# Fitting a minibinder to a DUF6966 protein

The surface covered by this binder combines short strands, loops and helices, with hydrophobic side chains lying among acidic residues and arginines. It belongs to a DUF6966 domain-containing protein from Burkholderiaceae. The binder is a helical miniprotein of 63 residues that meets this surface mainly through its second helix. Nothing here is measured: both structures and outcomes are computed predictions.

Target sequence: MNKLTALDQLIEALEKLVALLVLDPGCQWTRKFKSDLVWARQLRAGPVAARGLADLSSSIRHVYGGMGSFNDYAPAAYESTTGRYTLIPGTEDFDMVRSEVFDLALTLIATEP

Starting binder: SALERLRRALERGRGDPPGVARIRLLLRIARRNGEVTDEEYEELSREVVRVLEEAREAARRAR

Predicted complex (target, then binder):
């Protein structure tokens, strides 16, 4: 996949991700990914340089870590009547979208065979 | 138990990547609700990752 196609797909994936994150008002990563989305759009609108793609990729991948990171997050709401957390309705695809964003961020810096 | 239900759901969903990805979310919620231990969470998380990697590899071979 060429890098301009990957950037276009990443913008679409970030749009989907932000739409899911806003369903959880307590999500601590929403502002960060909104910022990455704005940055990706700015890169696409001008001359696209490898350093710009690498910097965007690093910014995105930085939060994909271990315990406590974005990888350990699930969009859940507390139900006071049951005392339990449940998945927020409409976020059933969240994990697939989260993984898509990471994979596309990697593609921005990958060498195509 | 929650662990047993999640394991059964994972086995039933092995050919369904969206269903497996949803199981990963439910596993994290089960941990947050205290329904699985940290050790159980880590073990099943590795199994879910392995199933998703198998699905991704199959998709690559199909290209």
């Amino acid at each position: 996949m060429n890098k301009l196609t990957a950037l276009d797909q990443l913008i679409e994936a970030l749009e989907k991700l932000v739409a899911l994150l806003v369903l959880d008002p307590g999500c601590q990563w929403t502002r960060k990914f909104k910022s990455d989305l704005v940055w990706a759009r700015q890169l696409r609108a001008g001359p696209v340089a490898a350093r710009g793609l690498a910097d965007l990729s690093s910014s995105i991948r930085h939060v994909y870590g271990g315990m406590g990171s974005f990888n350990d997050y699930a969009p859940a709401a507390y139900e006071s009547t049951t005392g339990r957390y449940t998945l927020i309705p409409g976020t059933e695809d969240f994990d697939m979208v989260r993984s898509e964003v990471f994979d596309l961020a990697l593609t921005l810096i990958a060498t195509e065979p | 138990s929650a662990l047993e239900r999640l394991r059964r759901a994972l086995e039933r969903g092995r050919g369904d990547p969206p269903g497996v990805a949803r199981i990963r979310l439910l596993l994290r919620i089960a941990r947050r609700n205290g329904e699985v231990t940290d050790e159980e969470y880590e073990e099943l998380s590795r199994e879910v990752v392995r199933v998703l990697e198998e699905a991704r590899e199959a998709a690559r071979r199909a290209r």

Each candidate makes a substitution in the baseline, meaning the best design so far, and is compared with it.

## 1. R32F

Problem: True or false: R32F would boost the binder's predicted affinity for the target.

Solution: False; predicted affinity goes down, and the baseline stays. Binder R32, in helix 2, rests against target Y85. Phenylalanine might seem a natural partner for tyrosine, but this candidate cannot be placed reliably on the target. Arginine's flexibility, or its positive charge near the ring, may suit the site better.

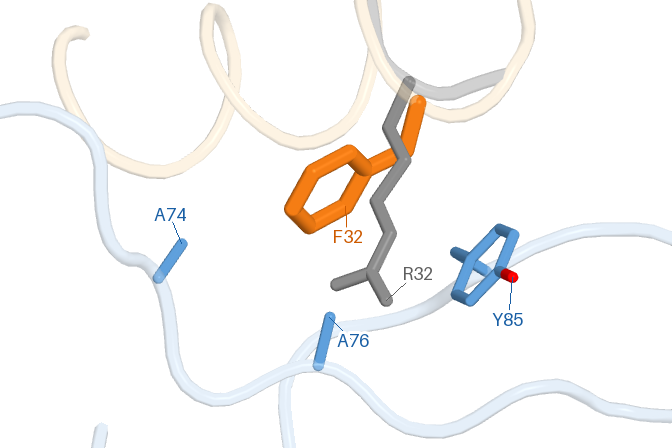
R32F near target A74, A76 and Y85, with the old side chain in gray, the new one in orange and target residues in blue. Only one of the repeated predictions is pictured each time, with dashes for its possible hydrogen bonds; the text counts only contacts that most of the models share.

## 2. I29N

Problem: Would I29N tighten or loosen the modelled grip on the target?

Solution: The prediction is a much looser grip, so I29 stays. This helix 2 isoleucine nestles against target A76, Y85, T86 and L87, a largely nonpolar patch on the strands. With asparagine, no dependable binding arrangement emerges. Burying a polar amide there probably costs hydrogen bonds to water that the patch cannot replace.

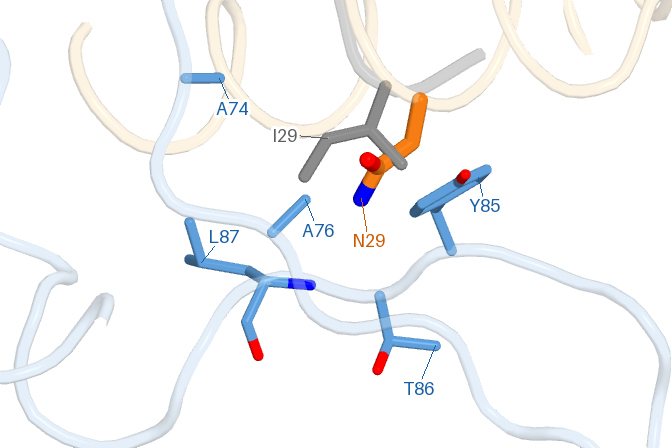
I29N laid onto the baseline's pose, beside target A76, Y85, T86 and L87.

## 3. I29Y

Problem: What's the predicted binding outcome of I29Y?

Solution: A reduction in computed affinity, and the candidate is dropped. Tyrosine offers plenty of nonpolar surface for the strand patch that binder I29 covers, yet the binder's placement becomes uncertain. Shape seems to matter too: a long, flat ring with a hydroxyl may fit poorly where a compact, branched side chain sits.

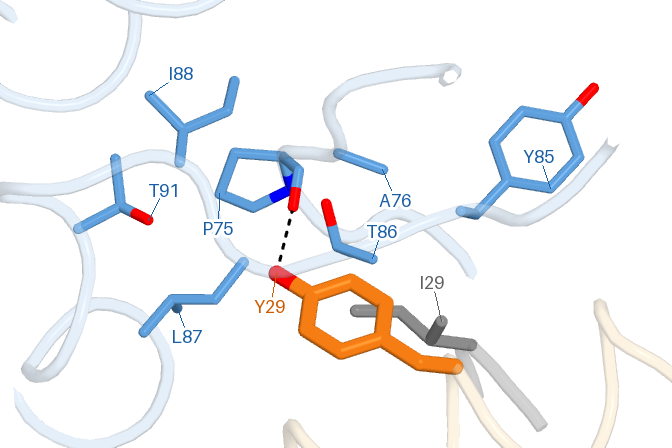
I29Y among target residues including A76, Y85, L87 and I88.

## 4. N33L

Problem: True or false: N33L would raise the predicted affinity.

Solution: False; it is predicted to fall sharply, and N33 is retained. At the end of helix 2, binder N33 lies against target R84 and Y85 and hydrogen bonds to the Y85 backbone. Leucine is similar in size, but its side chain cannot form that bond. This is a plausible cause, though the candidate gives no trustworthy complex to inspect.

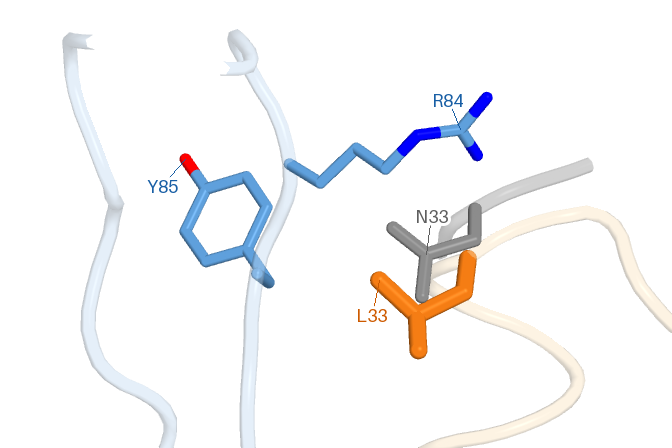
N33L beside target R84 and Y85.

## 5. E35Q

Problem: Would E35Q strengthen or weaken the binder's predicted hold?

Solution: Weaken it, by prediction, so the baseline stands. Binder E35, in the loop after helix 2, forms a salt bridge with target R84. Glutamine keeps nearly the same shape without the charge, and the binder no longer docks convincingly. The close match in shape suggests that the charge itself is useful.

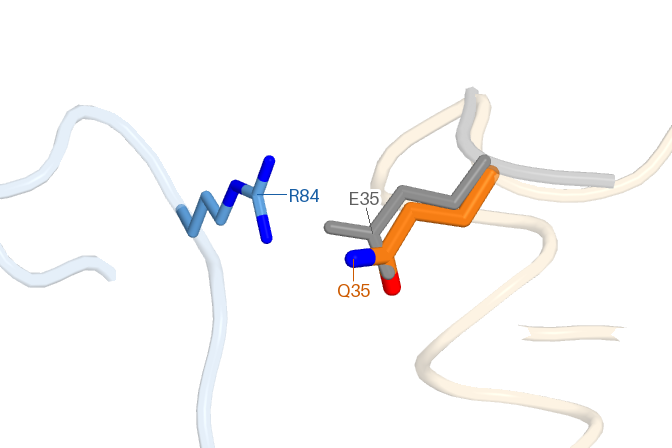
E35Q with target R84.

## 6. R28L

Problem: What does R28L do to predicted binding?

Solution: It improves it, and this candidate becomes the baseline. Binder R28, in helix 2, contacts target D72 and A74 and hydrogen bonds to the backbone of target N71, but it also brings a positive charge close to target R98. Leucine keeps the D72 and A74 contacts without that charge.

Elsewhere, binder R24 picks up a hydrogen bond to the N71 backbone, while binder Y41 loses its bond to target D72. The gain may come from easing repulsion while a neighbor takes over the backbone bond.

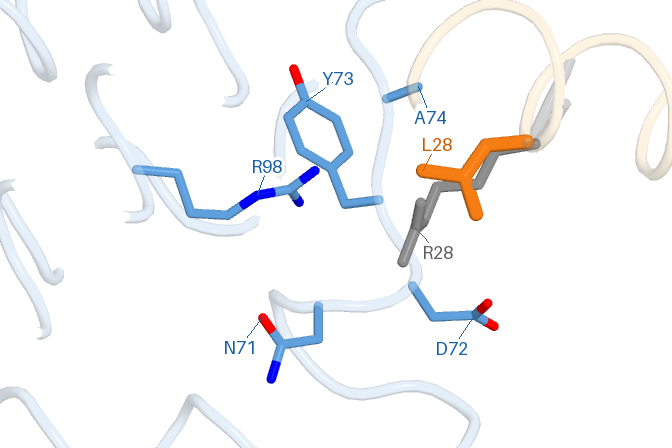
R28L near target N71, D72, A74 and R98.

## 7. L25T

Problem: True or false: L25T would increase the computed affinity.

Solution: False; computed affinity drops steeply, so L25 remains. From the middle of helix 2, this leucine touches target A74, L87, F94 and D95. Threonine trades that packing for a hydrogen bond to D95. Binder L28 also gains contact with target Y73 and binder Y41 regains its bond to target D72, while binder R24 loses its bond to target N71. The new interactions apparently cannot make up for the lost hydrophobic packing.

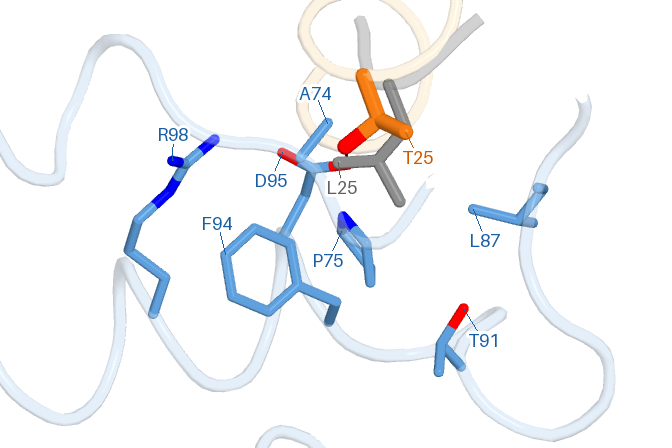
L25T among target residues including A74, L87, F94 and D95.

## 8. A21T

Problem: Would A21T tighten or loosen the predicted grip?

Solution: Neither, likely, and the baseline keeps alanine. Binder A21, in helix 2, sits against target D95, whereas threonine only grazes target D95 and M96. Binder P18 loses contact with M96, and binder R24 loses its bond to the target N71 backbone. These contact changes do not explain why the outcome is level.

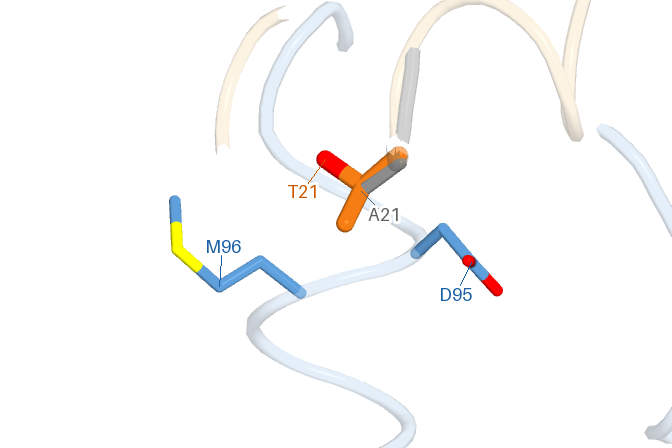
A21T next to target D95 and M96.

## 9. I29Q

Problem: What's the expected binding outcome of I29Q?

Solution: A large predicted reduction, and the candidate is set aside. In the current baseline, binder I29 reaches target A74 as well as A76, Y85, T86 and L87. Glutamine leaves the complex poorly defined. It is longer than asparagine and also fares badly, which points to polarity as the shared difficulty on this patch.

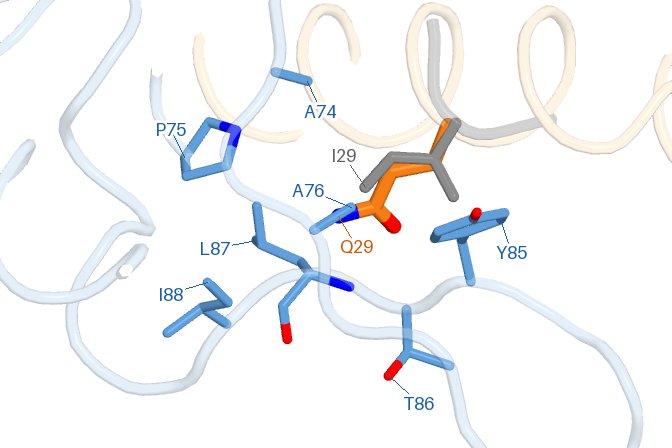
I29Q laid onto the baseline's pose, with target A74, A76, Y85, T86 and L87.

## 10. R31K

Problem: True or false: R31K would boost the modelled affinity.

Solution: False; modelled affinity stays about level, and the baseline is unchanged. Binder R31, in helix 2, forms a salt bridge with target D72. Lysine keeps the positive charge but makes only glancing contact with D72. Either this salt bridge contributes little, or a nearby positive charge is enough.

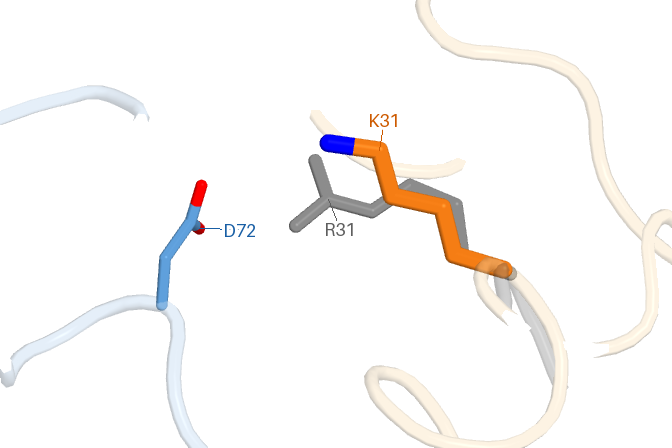
R31K with target D72.

## 11. P17L

Problem: Would P17L make the predicted grip firmer or looser?

Solution: Firmer, in the prediction, so P17L joins R28L in the baseline. Binder P17, at the start of helix 2, has no consistent contact with the target. Leucine reaches target M96, whose flexible, nonpolar side chain is a good partner for it. The gain plausibly comes from extending the hydrophobic interface, although replacing proline could also affect the backbone.

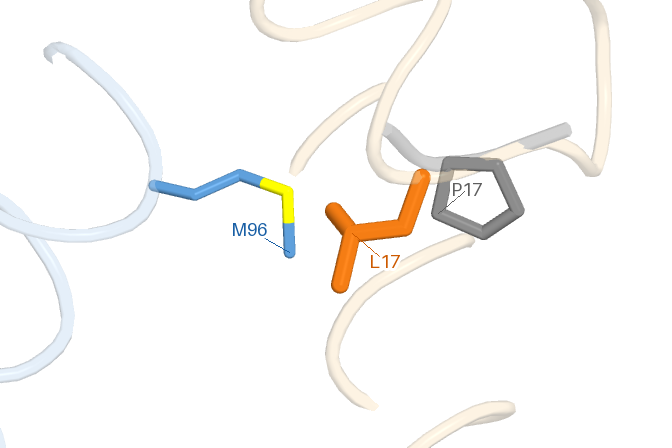
P17L beside target M96.

## 12. R22M

Problem: How does computed binding respond to R22M?

Solution: With no meaningful shift, so the substitution is not carried forward. Binder R22, in helix 2, only brushes target E92. Methionine settles against both E92 and target L87, but removes a positive charge near an acidic residue. The two effects may cancel, and added contact need not mean stronger predicted binding.

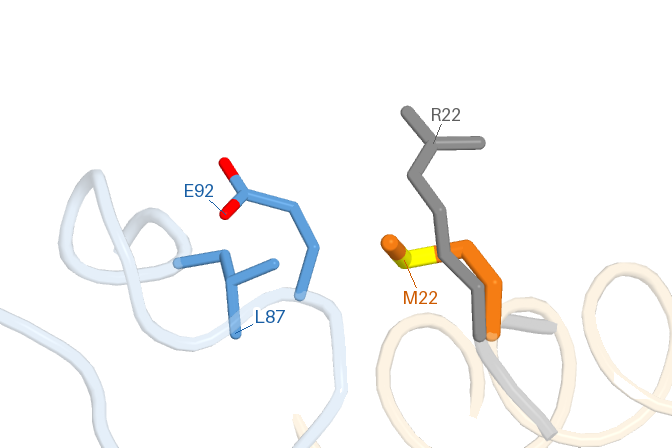
R22M near target L87 and E92.

## 13. L25N

Problem: True or false: L25N would improve the predicted affinity.

Solution: False; predicted affinity is far lower, and the baseline keeps L25. Leucine lies against target A74, L87, F94 and D95, while the asparagine candidate finds no reliable position on the target. The two side chains are close in size. Together with L25T, this suggests that the site needs nonpolar character as well as bulk.

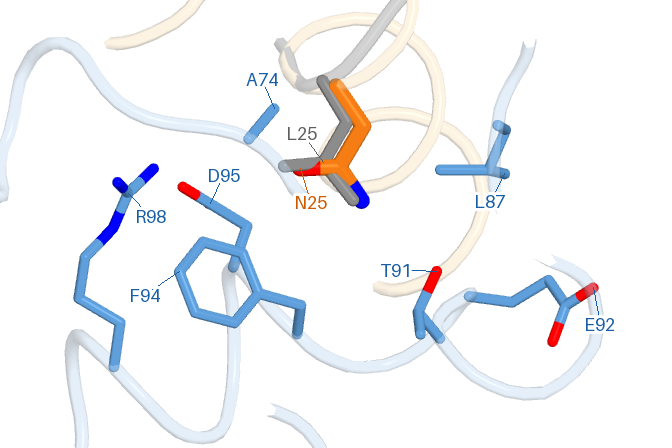
L25N among target residues including A74, L87, F94 and D95.

## 14. N33T

Problem: Would N33T tighten or loosen the computed hold on the target?

Solution: Loosen it greatly, as modelled, so N33 stays. Threonine can form hydrogen bonds, but it is shorter than asparagine and branches near the backbone. The predicted complex is too uncertain to show its contacts. Since leucine also does poorly, the likely requirement is an amide positioned to reach the backbone of target Y85 while lying against target R84.

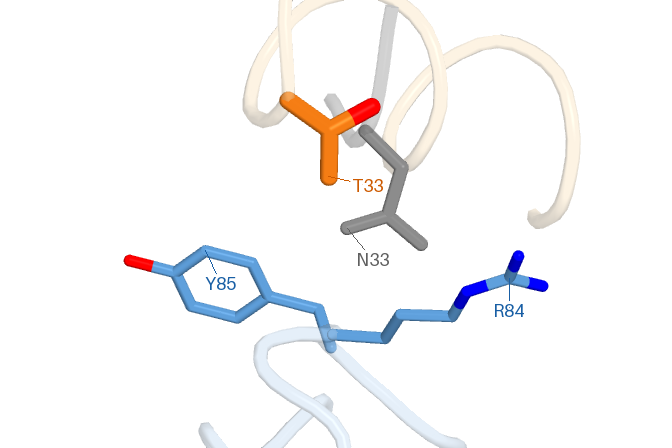
N33T beside target R84 and Y85.

## 15. A21L

Problem: What's the modelled binding outcome of A21L?

Solution: A reduction in predicted affinity, and A21 is kept. Binder A21 now touches target D95 and M96, and leucine touches both too. The losses appear elsewhere: binder L17 parts from target M96, binder R24 from the target N71 backbone, and binder I29 from target A74. This close approach may have room for threonine, while the larger leucine nudges the helix out of position.

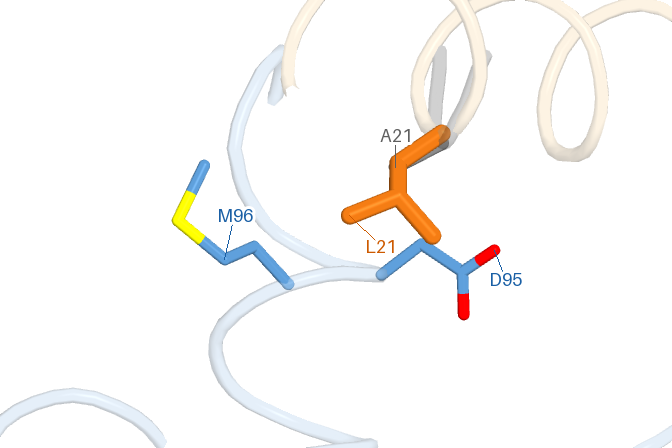
A21L next to target D95 and M96.

## 16. G13F

Problem: True or false: G13F would boost the expected affinity.

Solution: True; predicted affinity goes up, and G13F enters the baseline. Position 13 lies in binder helix 1, where neither glycine nor phenylalanine keeps up any contact with the target. The contacts therefore do not explain the gain. Replacing a flexible glycine might steady the binder's own fold, but that is conjecture.

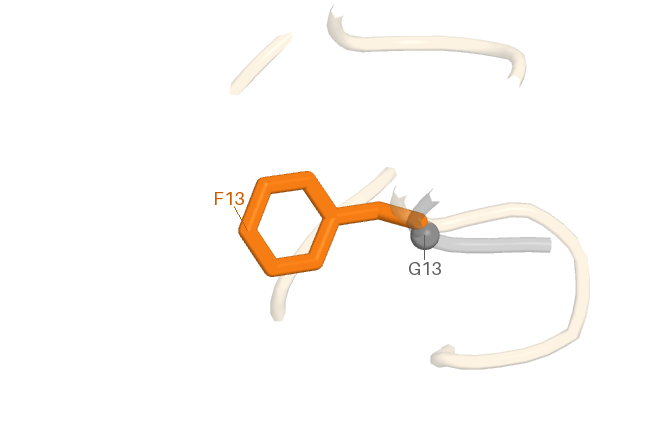
G13F, with no target residue close enough to be drawn.

## The resulting design

The best design overall is G13F/P17L/R28L. It is predicted to bind far better than the starting binder, and its interface is modelled with confidence.

Final binder: SALERLRRALERFRGDLPGVARIRLLLLIARRNGEVTDEEYEELSREVVRVLEEAREAARRAR

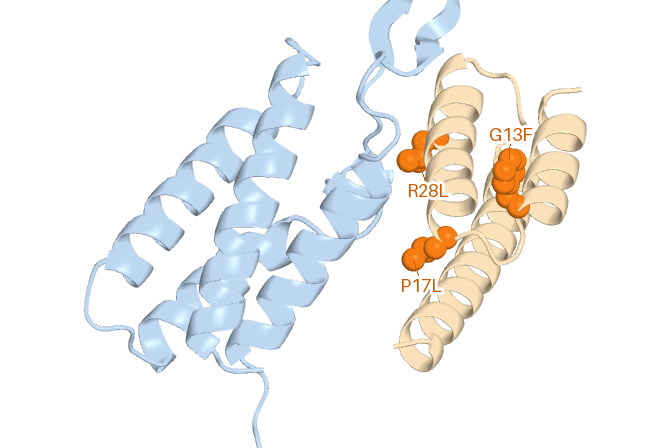
The whole final complex, with the target in pale blue, the binder in pale orange and side chains that differ from the start as orange spheres.

## What this target wants from a binder

The predictions favor an aliphatic core on binder helix 2, with L25 against target A74, L87 and F94, and I29 on the strand patch around target A76 and Y85. Beside that core, they favor specific polar partners: binder N33 for the backbone of target Y85, binder R32 against the same tyrosine, and a negative charge at binder position 35 for target R84.

Leucine is preferred at binder position 17, where it reaches target M96, and at 28, where it packs without placing a positive charge near target R98. Binder R24 links to target N71 and D95, and binder R56 to target S99, though no candidate tests either. Phenylalanine is favored at binder position 13 for reasons the interface does not reveal, while positions 22 and 31 tolerate methionine and lysine, respectively.

The predictions argue against polar side chains at binder positions 25 and 29, tyrosine at 29, phenylalanine at 32, and giving up the amide at 33 or the charge at 35. They also favor keeping binder position 21 small, where the helix passes close to target D95 and M96.